Designing an antibody against a Panacea domain protein

How can an antibody cover greasy side chains without stranding the charged and polar groups between them? That is the problem at this site on an antitoxin SocA-like Panacea domain-containing protein from Lactobacillaceae, where helices mixing nonpolar and acidic residues adjoin loops. Every structure and binding effect here comes from computation, and none has been measured.

Target: MVKYSYNDVADWFLVEGKGKISPKKLQKLVYYAYAWVLTLLNDSSEELNIRLFDDAKFEAWVHGPVLRDLHAEYASYGFENIEEPKEQPEFVEDIQDILEQVWEVYGNYSADQLESMTHQEKPWRNARKDLSPLDSSSTLIDDRDIFNCYIQRVG

Starting antibody Fv: VH: QVQLQQSGAELVRPGTSVKVSCKASGYGISILNLQWIKQRPGQGLEWIGVIDLKYDIIDYNANFKGKATLTADKSSSIVYMQLSSLTSDDSAVYFCARILDVMGRLNVYWGQGTTLTVSS VL: DVVMTQTPLSLPVSLGDQASISCSSSQSLLNSNGDTMLHWYLQKPGQSPKLLIYKVSNRASGVPDRFSGSGSGTYFTLKISRVEAEDLGVYFCSQNLNLRTTFGGGTKLEIK

Backbone model:
């Protein structure tokens, strides 16, 4: 499998969003892209050989799943839209199709709606199960939980 | 890209059997399902059956029980449909199709069709 | 099995006309997720069917907005606001509620 960086995925969404993507929304879009590639391209939760990227791991923050380094890259924008020009990265056809579908489905939700959706899902909830709602945490979200959650949504 | 590739056209004699294949690519094996559909010339679409590996289900239209047998090779992602005791009524185009609800969007893939001609 | 009844069987039109095709089901097509599993396909001569509309009213990718679907309960309609030559072919409604797919009898759209 050709390897991609989490930044390739982020840049792809920034181009698709045409300057209307905040840092929180970007994090959630990258999370959903990762989750759906993990779910659709692997055979079972016990053999997760294909990942959209492996150079960063999602942590279970108060406001949903977050890539720490991606957060640091765009933190200065606060709640504002990221206005940096980007060239759209190329992906192999199967991944390109999944990214386009993720954008089509999730791209019109607000950052707060996407956060709320991740809070209702087991991957984030499992990583925070021993925490109070406002506790800080860097606990990693388990890829097996992601696969097991999202595979149930394929009909 | 999810694709379905079917085996080539068949010309066979009455009373024999034939095996048509459909190879799926793209998605993981755990969500493999394939439906088979018959279409006689100038006629509509008739569902034959489904093999669904997510639920370990094989199910048939009652009109095709005893006529069609669906099997799968999980390691190669190939589904086979065997048609037995062939007659001229079995002459048709046979499609495999995959119908999946992914992220609320219906993702539908059709094979190119396999033409079967049963002739004496 | 769910019976799908489709009318008309043949629909001759002039280019630019509005076209309407009806489909009814012998039972509700509502699934446990709240989706109504009624879909429309177009099959052109010598080709595999192509999805046009899924879950009553959602256009598939690349389908022009002159195609629209509507309906509720057991009665559904496909409309083409302005028929173009590329719209010729046979239209099928279909359901896939319980892994068992059934199809309407088809409607042949022909240009006079």
């Amino acid at each position: 499998m050709v390897k991609y960086s989490y930044n390739d995925v982020a840049d792809w969404f920034l181009v698709e969003g045409k300057g209307k993507i905040s840092p929180k929304k970007l994090q959630k879009l990258v999370y959903y892209a990762y989750a759906w590639v993990l779910t659709l391209l692997n055979d079972s939760s016990e053999e997760l050989n294909i990942r959209l990227f492996d150079d960063a791991k999602f942590e279970a923050w108060v406001h949903g799943p977050v890539l720490r380094d991606l957060h640091a890259e765009y933190a200065s924008y606060g709640f504002e839209n990221i206005e940096e020009p980007k060239e759209q990265p190329e992906f192999v056809e199967d991944i390109q199709d999944i990214l386009e579908q993720v954008w089509e489905v999730y791209g019109n939700y607000s950052a707060d709606q996407l956060e709320s959706m991740t809070h209702q899902e087991k991957p984030w909830r499992n990583a925070r199960k021993d925490l109070s709602p406002l506790d800080s945490s860097s606990t990693l979200i388990d890829d097996r939980d992601i696969f097991n959650c999202y595979i149930q949504r394929v009909g | 890209q999810v694709q379905l590739q079917q085996s080539g056209a068949e010309l066979v004699r009455p009373g024999t059997s034939v095996k048509v294949s459909c190879k799926a690519s793209g998605y993981g094996i755990s969500i493999l399902n394939l439906q088979w559909i018959k279409q006689r010339p100038g006629q509509g679409l008739e569902w034959i059956g489904v093999i669904d590996l997510k639920y370990d289900i094989i199910d048939y239209n009652a009109n095709f029980k005893g006529k069609a047998t669906l099997t799968a090779d999980k390691s190669s992602s190939i589904v086979y449909m065997q048609l037995s005791s062939l007659t001229s009524d079995d002459s048709a185009v046979y499609f495999c199709a995959r119908i999946l609800d992914v992220m609320g969007r219906l993702n539908v893939y059709w094979g190119q069709g396999t033409t079967l001609t049963v002739s004496s | 099995d769910v019976v799908m009844t489709q009318t008309p069987l043949s629909l001759p039109v002039s280019l630019g006309d509005q076209a309407s095709i009806s489909c009814s089901s012998s039972q509700s097509l509502l699934n446990s997720n709240g989706d109504t599993m009624l879909h429309w396909y177009l099959q052109k001569p010598g080709q595999s069917p192509k999805l046009l509309i899924y879950k009553v009213s959602n256009r598939a990718s690349g389908v022009p907005d002159r195609f629209s679907g509507s309906g509720s309960g057991t009665y559904f309609t496909l409309k083409i606001s302005r028929v173009e030559a590329e719209d010729l072919g046979v239209y099928f409604c279909s359901q896939n509620l319980n892994l068992r797919t059934t199809f309407g009898g088809g409607t042949k759209l022909e240009i006079k």

Antibody residues are labelled heavy or light and numbered sequentially along each chain. Each variant is built on and compared with the working design, the best so far.

What does heavy N33→I do, given that the asparagine only grazes target G155?

Prediction: It is expected to hurt and is dropped. The isoleucine makes no lasting contact. Heavy Y27 gains contacts with target D94 and D97, while heavy I29 stops packing against target D43, so the change may disturb how CDR-H1 sits.

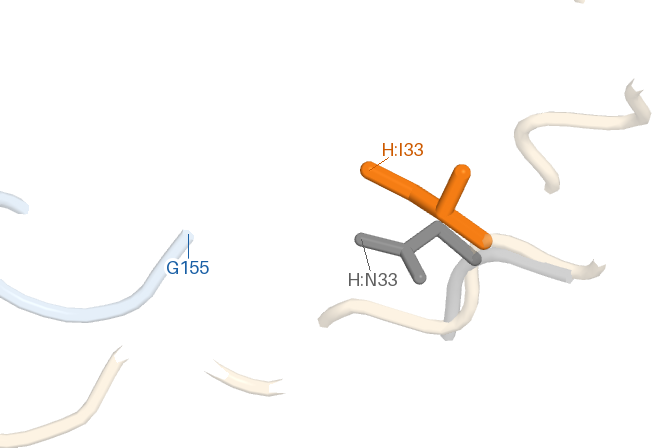
Heavy N33→I near target G155, with the old side chain gray, the new one orange and target residues blue. In every panel, a dashed line is a polar contact in that particular model; the text follows the consensus of the predictions, so the two can differ.

What about heavy G26→K/I31→E? The glycine skims target L41 and D94, and the isoleucine rests against target I151 and V154.

Prediction: The pair is very damaging and is discarded. The model cannot place the antibody reliably. A carboxylate is plausibly ill-suited to those nonpolar neighbours, though the lysine may share the blame.

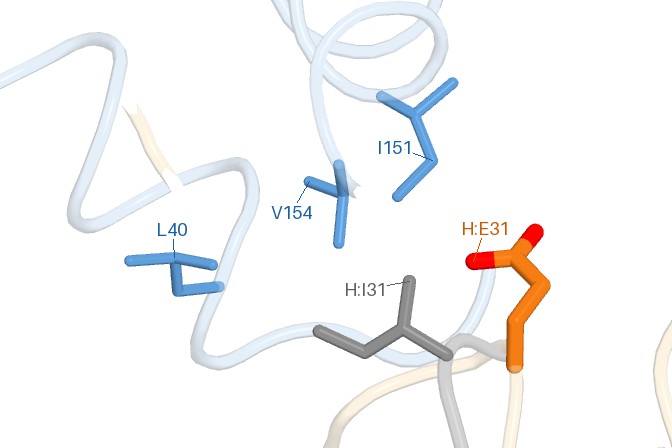
Heavy I31→E with target L40, I151 and V154.

How does heavy N33→L/M103→E fare? The asparagine lies at the edge of target G155, while the methionine nestles among target W36, Q101, V102 and V105.

Prediction: This variant is far less likely to bind, by the model, and is set aside. No dependable arrangement emerges. Burying a charge in the methionine's greasy pocket is probably costly, but the leucine could also contribute.

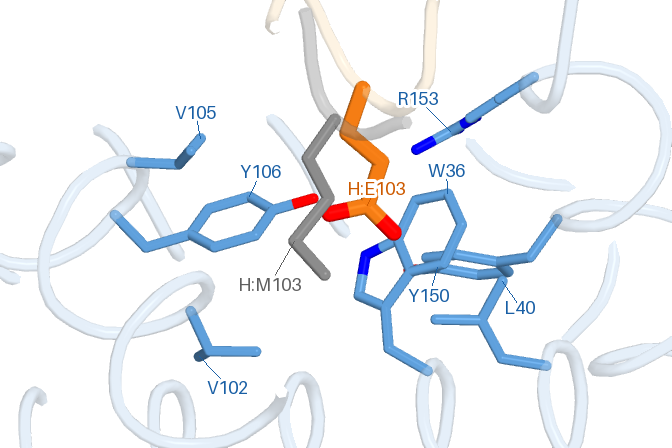
Heavy M103→E, laid onto the earlier design's pose, with target W36, L40, V102 and V105.

Heavy K54 hydrogen-bonds to the backbone of target I151 and V154. What follows from heavy K54→W?

Prediction: It is expected to hurt badly, so lysine stays. The complex has no trustworthy placement. A bulky, rigid indole probably cannot reproduce the way a flexible amine reaches backbone carbonyls.

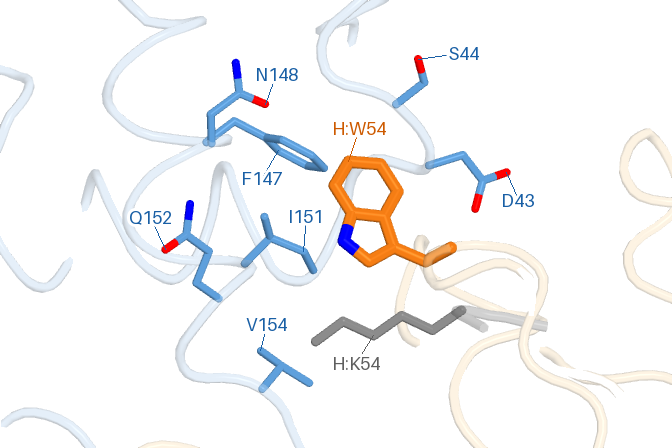
Heavy K54→W with target residues including I151, Q152 and V154.

Heavy L100 brushes target V154 and G155. What is the effect of heavy L100→Y?

Prediction: The result is a poorer predicted binder and is not kept. Tyrosine only skims target G155, so its ring seems to find nothing to fill. Heavy Y27 gains contacts and heavy I29 loses its packing on target D43, suggesting a shift in seating.

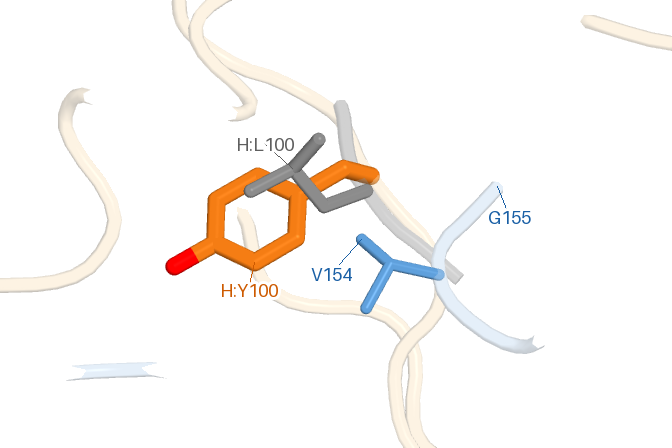
Heavy L100→Y with target V154 and G155.

What happens with heavy D52→S/D101→E? Heavy D52 has no regular partner, and heavy D101 forms a main-chain hydrogen bond with target G155.

Prediction: The pair is expected to help and enters the working design. Glutamate keeps the bond and also packs against G155, while serine stays out of contact. The longer side chain may help, as may shedding a negative charge near an acidic target, but their effects cannot be separated.

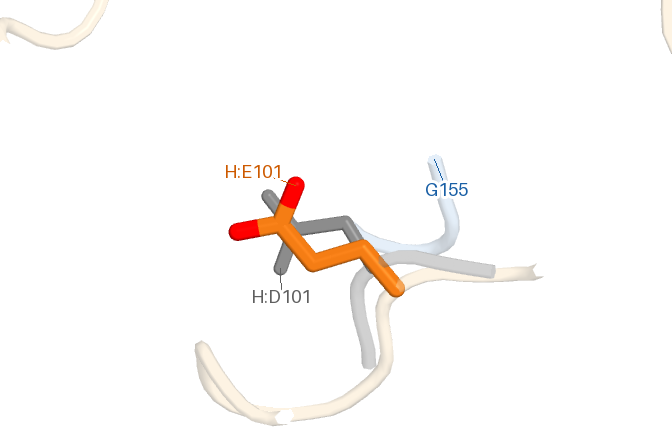
Heavy D101→E with target G155.

Heavy V102 leans on target W36 and L40. How does heavy V102→I compare?

Prediction: It is tolerated without a clear gain, so valine remains. Isoleucine meets the same partners, and its extra carbon apparently adds little.

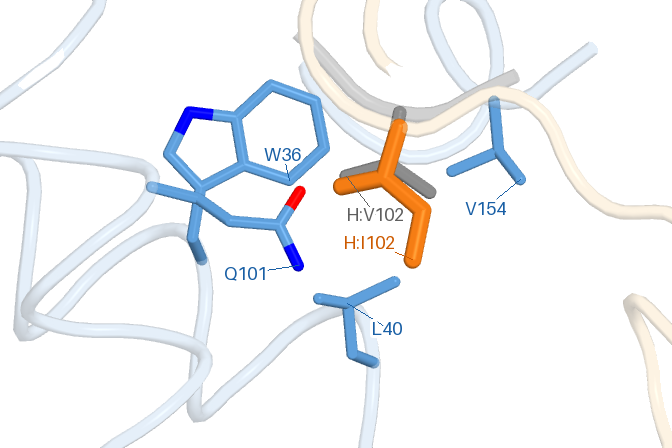
Heavy V102→I with target W36, L40, Q101 and V154.

And heavy V102→L, which moves the branch point of the side chain facing target W36 and L40?

Prediction: Binding is expected to stay about the same, and valine again remains. Leucine also covers both residues, suggesting that aliphatic character matters more here than exact shape.

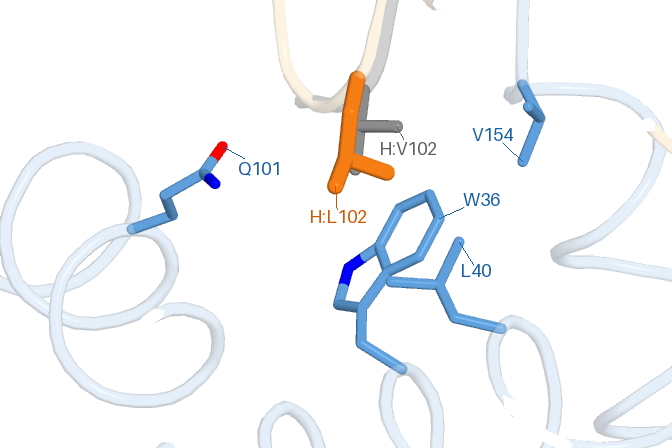
Heavy V102→L with target W36, L40, Q101 and V154.

What comes of heavy K54→A/I99→Y? The lysine bonds to the target backbone at I151 and V154, and the isoleucine only just reaches target G155.

Prediction: This is a much poorer predicted binder and is dropped. Alanine loses the lysine's bonds, tyrosine remains marginal, and hydrogen bonds from heavy V2 to target D94 and heavy N107 to target Q101 disappear. Taken with the tryptophan result, this points to the missing amine, although the tyrosine is not tested alone.

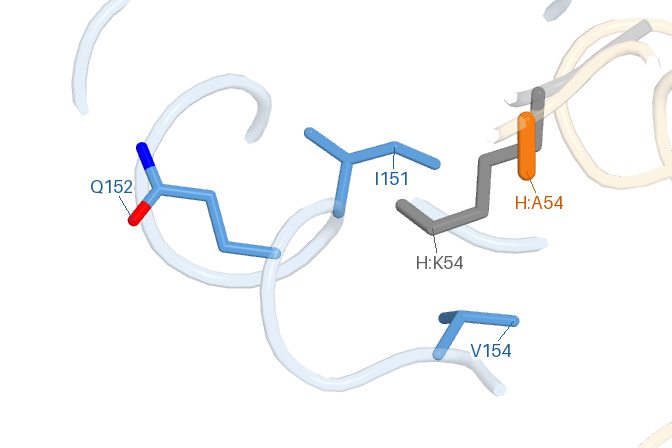
Heavy K54→A with target I151, Q152 and V154.

How does the model judge heavy Y27→I/I29→N? The tyrosine lies against target L40, and the isoleucine touches target D43 and bonds to it through its main chain.

Prediction: The pair is strongly damaging and goes no further. Heavy I27 moves onto target L41 and I50, and heavy N29 keeps only the hydrogen bond. Heavy G28 and S30 lose their bonds to target L40 and D43, so the loop probably slips out of register.

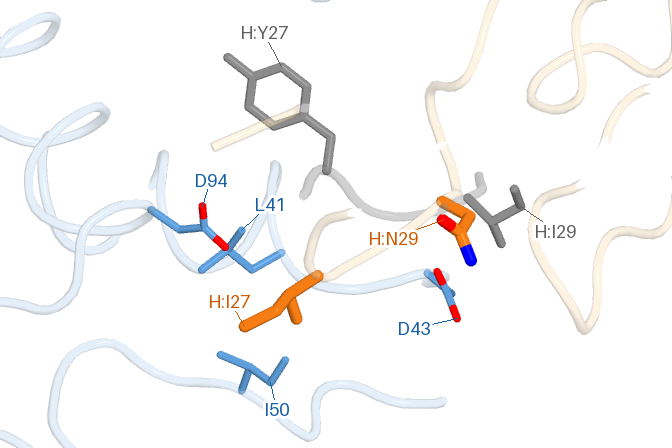
Heavy Y27→I/I29→N, with the old binder laid onto the new pose, near target L41, D43, I50 and D94.

What does heavy G26→A/Y55→S bring? The glycine is at the fringe of target L41 and D94, and the tyrosine at the fringe of target V154 and G155.

Prediction: The pair is roughly neutral and is not adopted. Alanine packs against D94, while serine loses touch with the target. Both positions may be peripheral, or a gain may offset a loss.

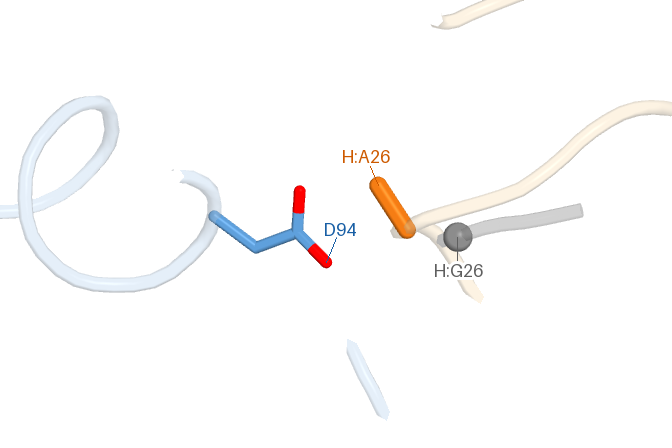
Heavy G26→A with target D94.

Heavy G28 shares a backbone hydrogen bond with target L40. What does heavy G28→A change?

Prediction: It is advantageous and joins the working design. Alanine keeps the bond and adds packing against target L41, N42 and D43. Heavy Y27 reaches target I98 and heavy S30 engages D43 more fully, although heavy I31 leaves target I151 and heavy K54 loses its bond to target V154. The methyl group probably fills a small gap and may steady the loop.

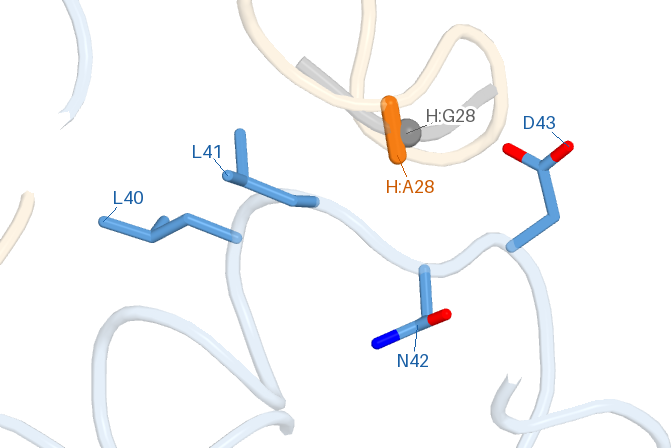
Heavy G28→A with target L40, L41, N42 and D43.

What about heavy Y27→R/I29→V? The tyrosine now covers target L40 and I98 and hydrogen-bonds to target Q101, while the isoleucine's backbone bonds to target D43.

Prediction: The variant is much less likely to bind, by the model, and is discarded. Arginine touches target L41 and forms a salt bridge with target D94, and valine packs on L40. Backbone bonds from heavy positions 29 and 30 to D43 vanish. An exposed charge pair seemingly cannot repay the lost fit, whichever mutation causes that loss.

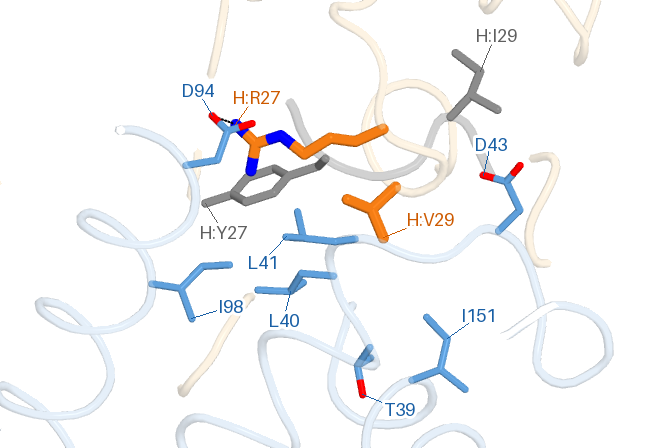
Heavy Y27→R/I29→V with target residues including L40, L41, D43, D94 and I98.

Heavy I31 now sits against target L40 and V154. Where does heavy I31→M lead?

Prediction: It is expected to hurt, so isoleucine stays. Methionine has the same partners, which leaves the decline unexplained by contacts. A compact, branched side chain may simply fit better.

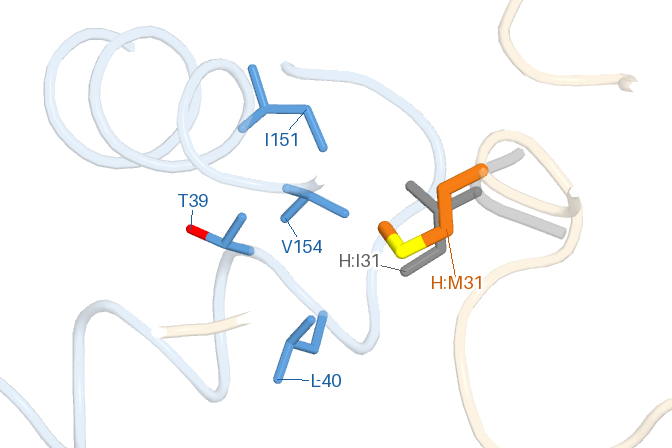
Heavy I31→M with target T39, L40, I151 and V154.

Light L30 makes no persistent contact with the target. What does light L30→V do?

Prediction: It is tolerated but brings no clear benefit, and leucine is retained. Valine is also out of contact, which probably explains the indifference.

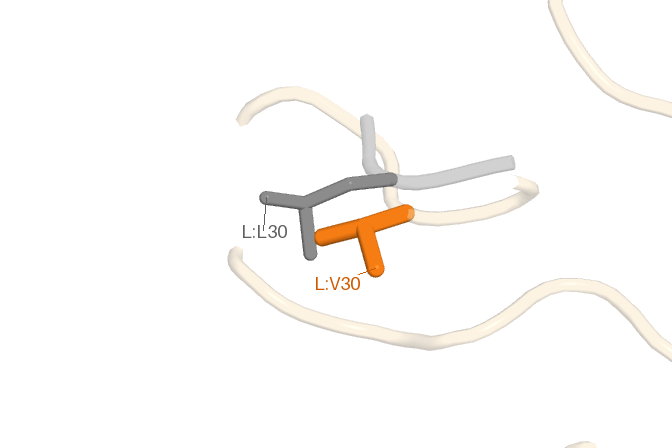
Light L30→V, with no target residue close enough to draw.

Neither heavy I99 nor heavy L106 holds a stable target contact at this stage. How does heavy I99→L/L106→Y fare?

Prediction: It is a better predicted binder and becomes the working design. Leucine just brushes target G155, and tyrosine has no target partner. Bonds from heavy V2 to target D94 and heavy N107 to target Q101 are lost, as is packing of heavy M103 on target Y106. The contacts do not explain the gain, and either mutation might act by shaping CDR-H3.

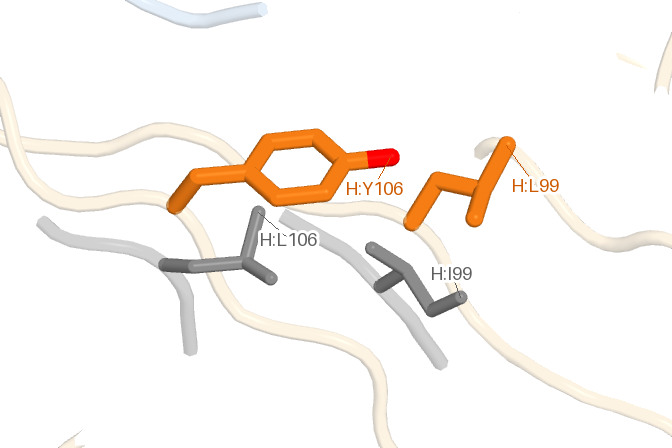
Heavy I99→L/L106→Y, with no target residue close enough to draw.

What results from heavy Y27→L/L100→F? The tyrosine packs against target L40 and I98 and hydrogen-bonds to target D97 and Q101, while the leucine skims target V154 and G155.

Prediction: The pair is expected to hurt greatly and is dropped. Heavy L27 keeps only L40, and heavy F100 hardly reaches G155. Losing the tyrosine's ring and hydroxyl is a likely cause, but an aromatic residue at heavy 100 is also unfavorable in the earlier tyrosine variant.

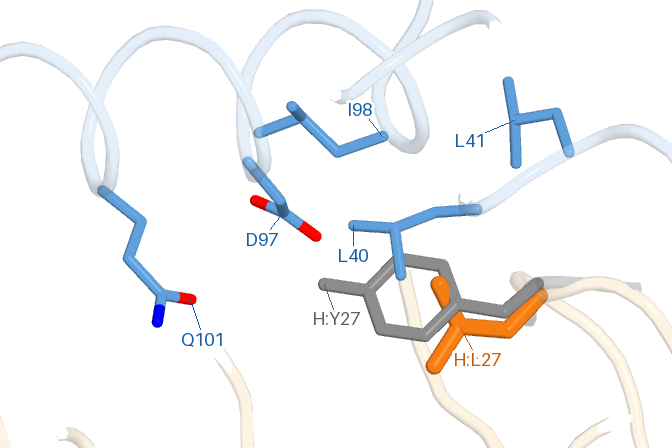
Heavy Y27→L with target L40, L41, D97, I98 and Q101.

The best design overall carries heavy G28→A/D52→S/I99→L/D101→E/L106→Y. It is a far better predicted binder than the start, and its interface is modelled with confidence.

Final sequence: VH: QVQLQQSGAELVRPGTSVKVSCKASGYAISILNLQWIKQRPGQGLEWIGVISLKYDIIDYNANFKGKATLTADKSSSIVYMQLSSLTSDDSAVYFCARLLEVMGRYNVYWGQGTTLTVSS VL: DVVMTQTPLSLPVSLGDQASISCSSSQSLLNSNGDTMLHWYLQKPGQSPKLLIYKVSNRASGVPDRFSGSGSGTYFTLKISRVEAEDLGVYFCSQNLNLRTTFGGGTKLEIK

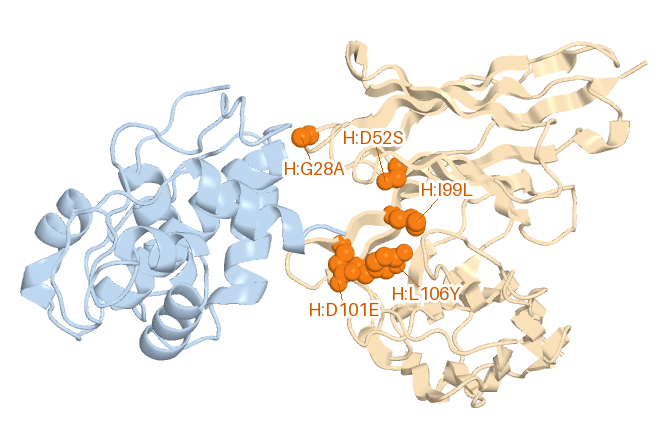
The final complex, with the target pale blue, the antibody pale orange and side chains that differ from the start as orange spheres.

The predictions favor a heavy-chain interface that pairs nonpolar packing with backbone hydrogen bonds. In CDR-H1, they favor alanine at heavy 28 against target L40 through D43, heavy I29 and S30 bonding to D43, and isoleucine at heavy 31 against target V154. Tyrosine at heavy 27 supplies both a ring for target L40 and I98 and hydrogen bonds to target D97 and Q101, though its replacements are only tested in pairs.

In CDR-H2, the model prefers lysine at heavy 54 to reach the backbone of target I151. In CDR-H3, it accepts valine, isoleucine or leucine at heavy 102 over target W36 and L40. Heavy M103 occupies the neighbouring nonpolar pocket, heavy E101 holds target G155, and heavy R105, never varied, pairs with target E104.

The predictions argue against acidic residues at heavy 31 and 103, aromatics at heavy 100, large aliphatics at heavy 33, and changes that pull CDR-H1 off target L40 and D43. Where that evidence comes from paired mutations, the blame on any one position remains an inference.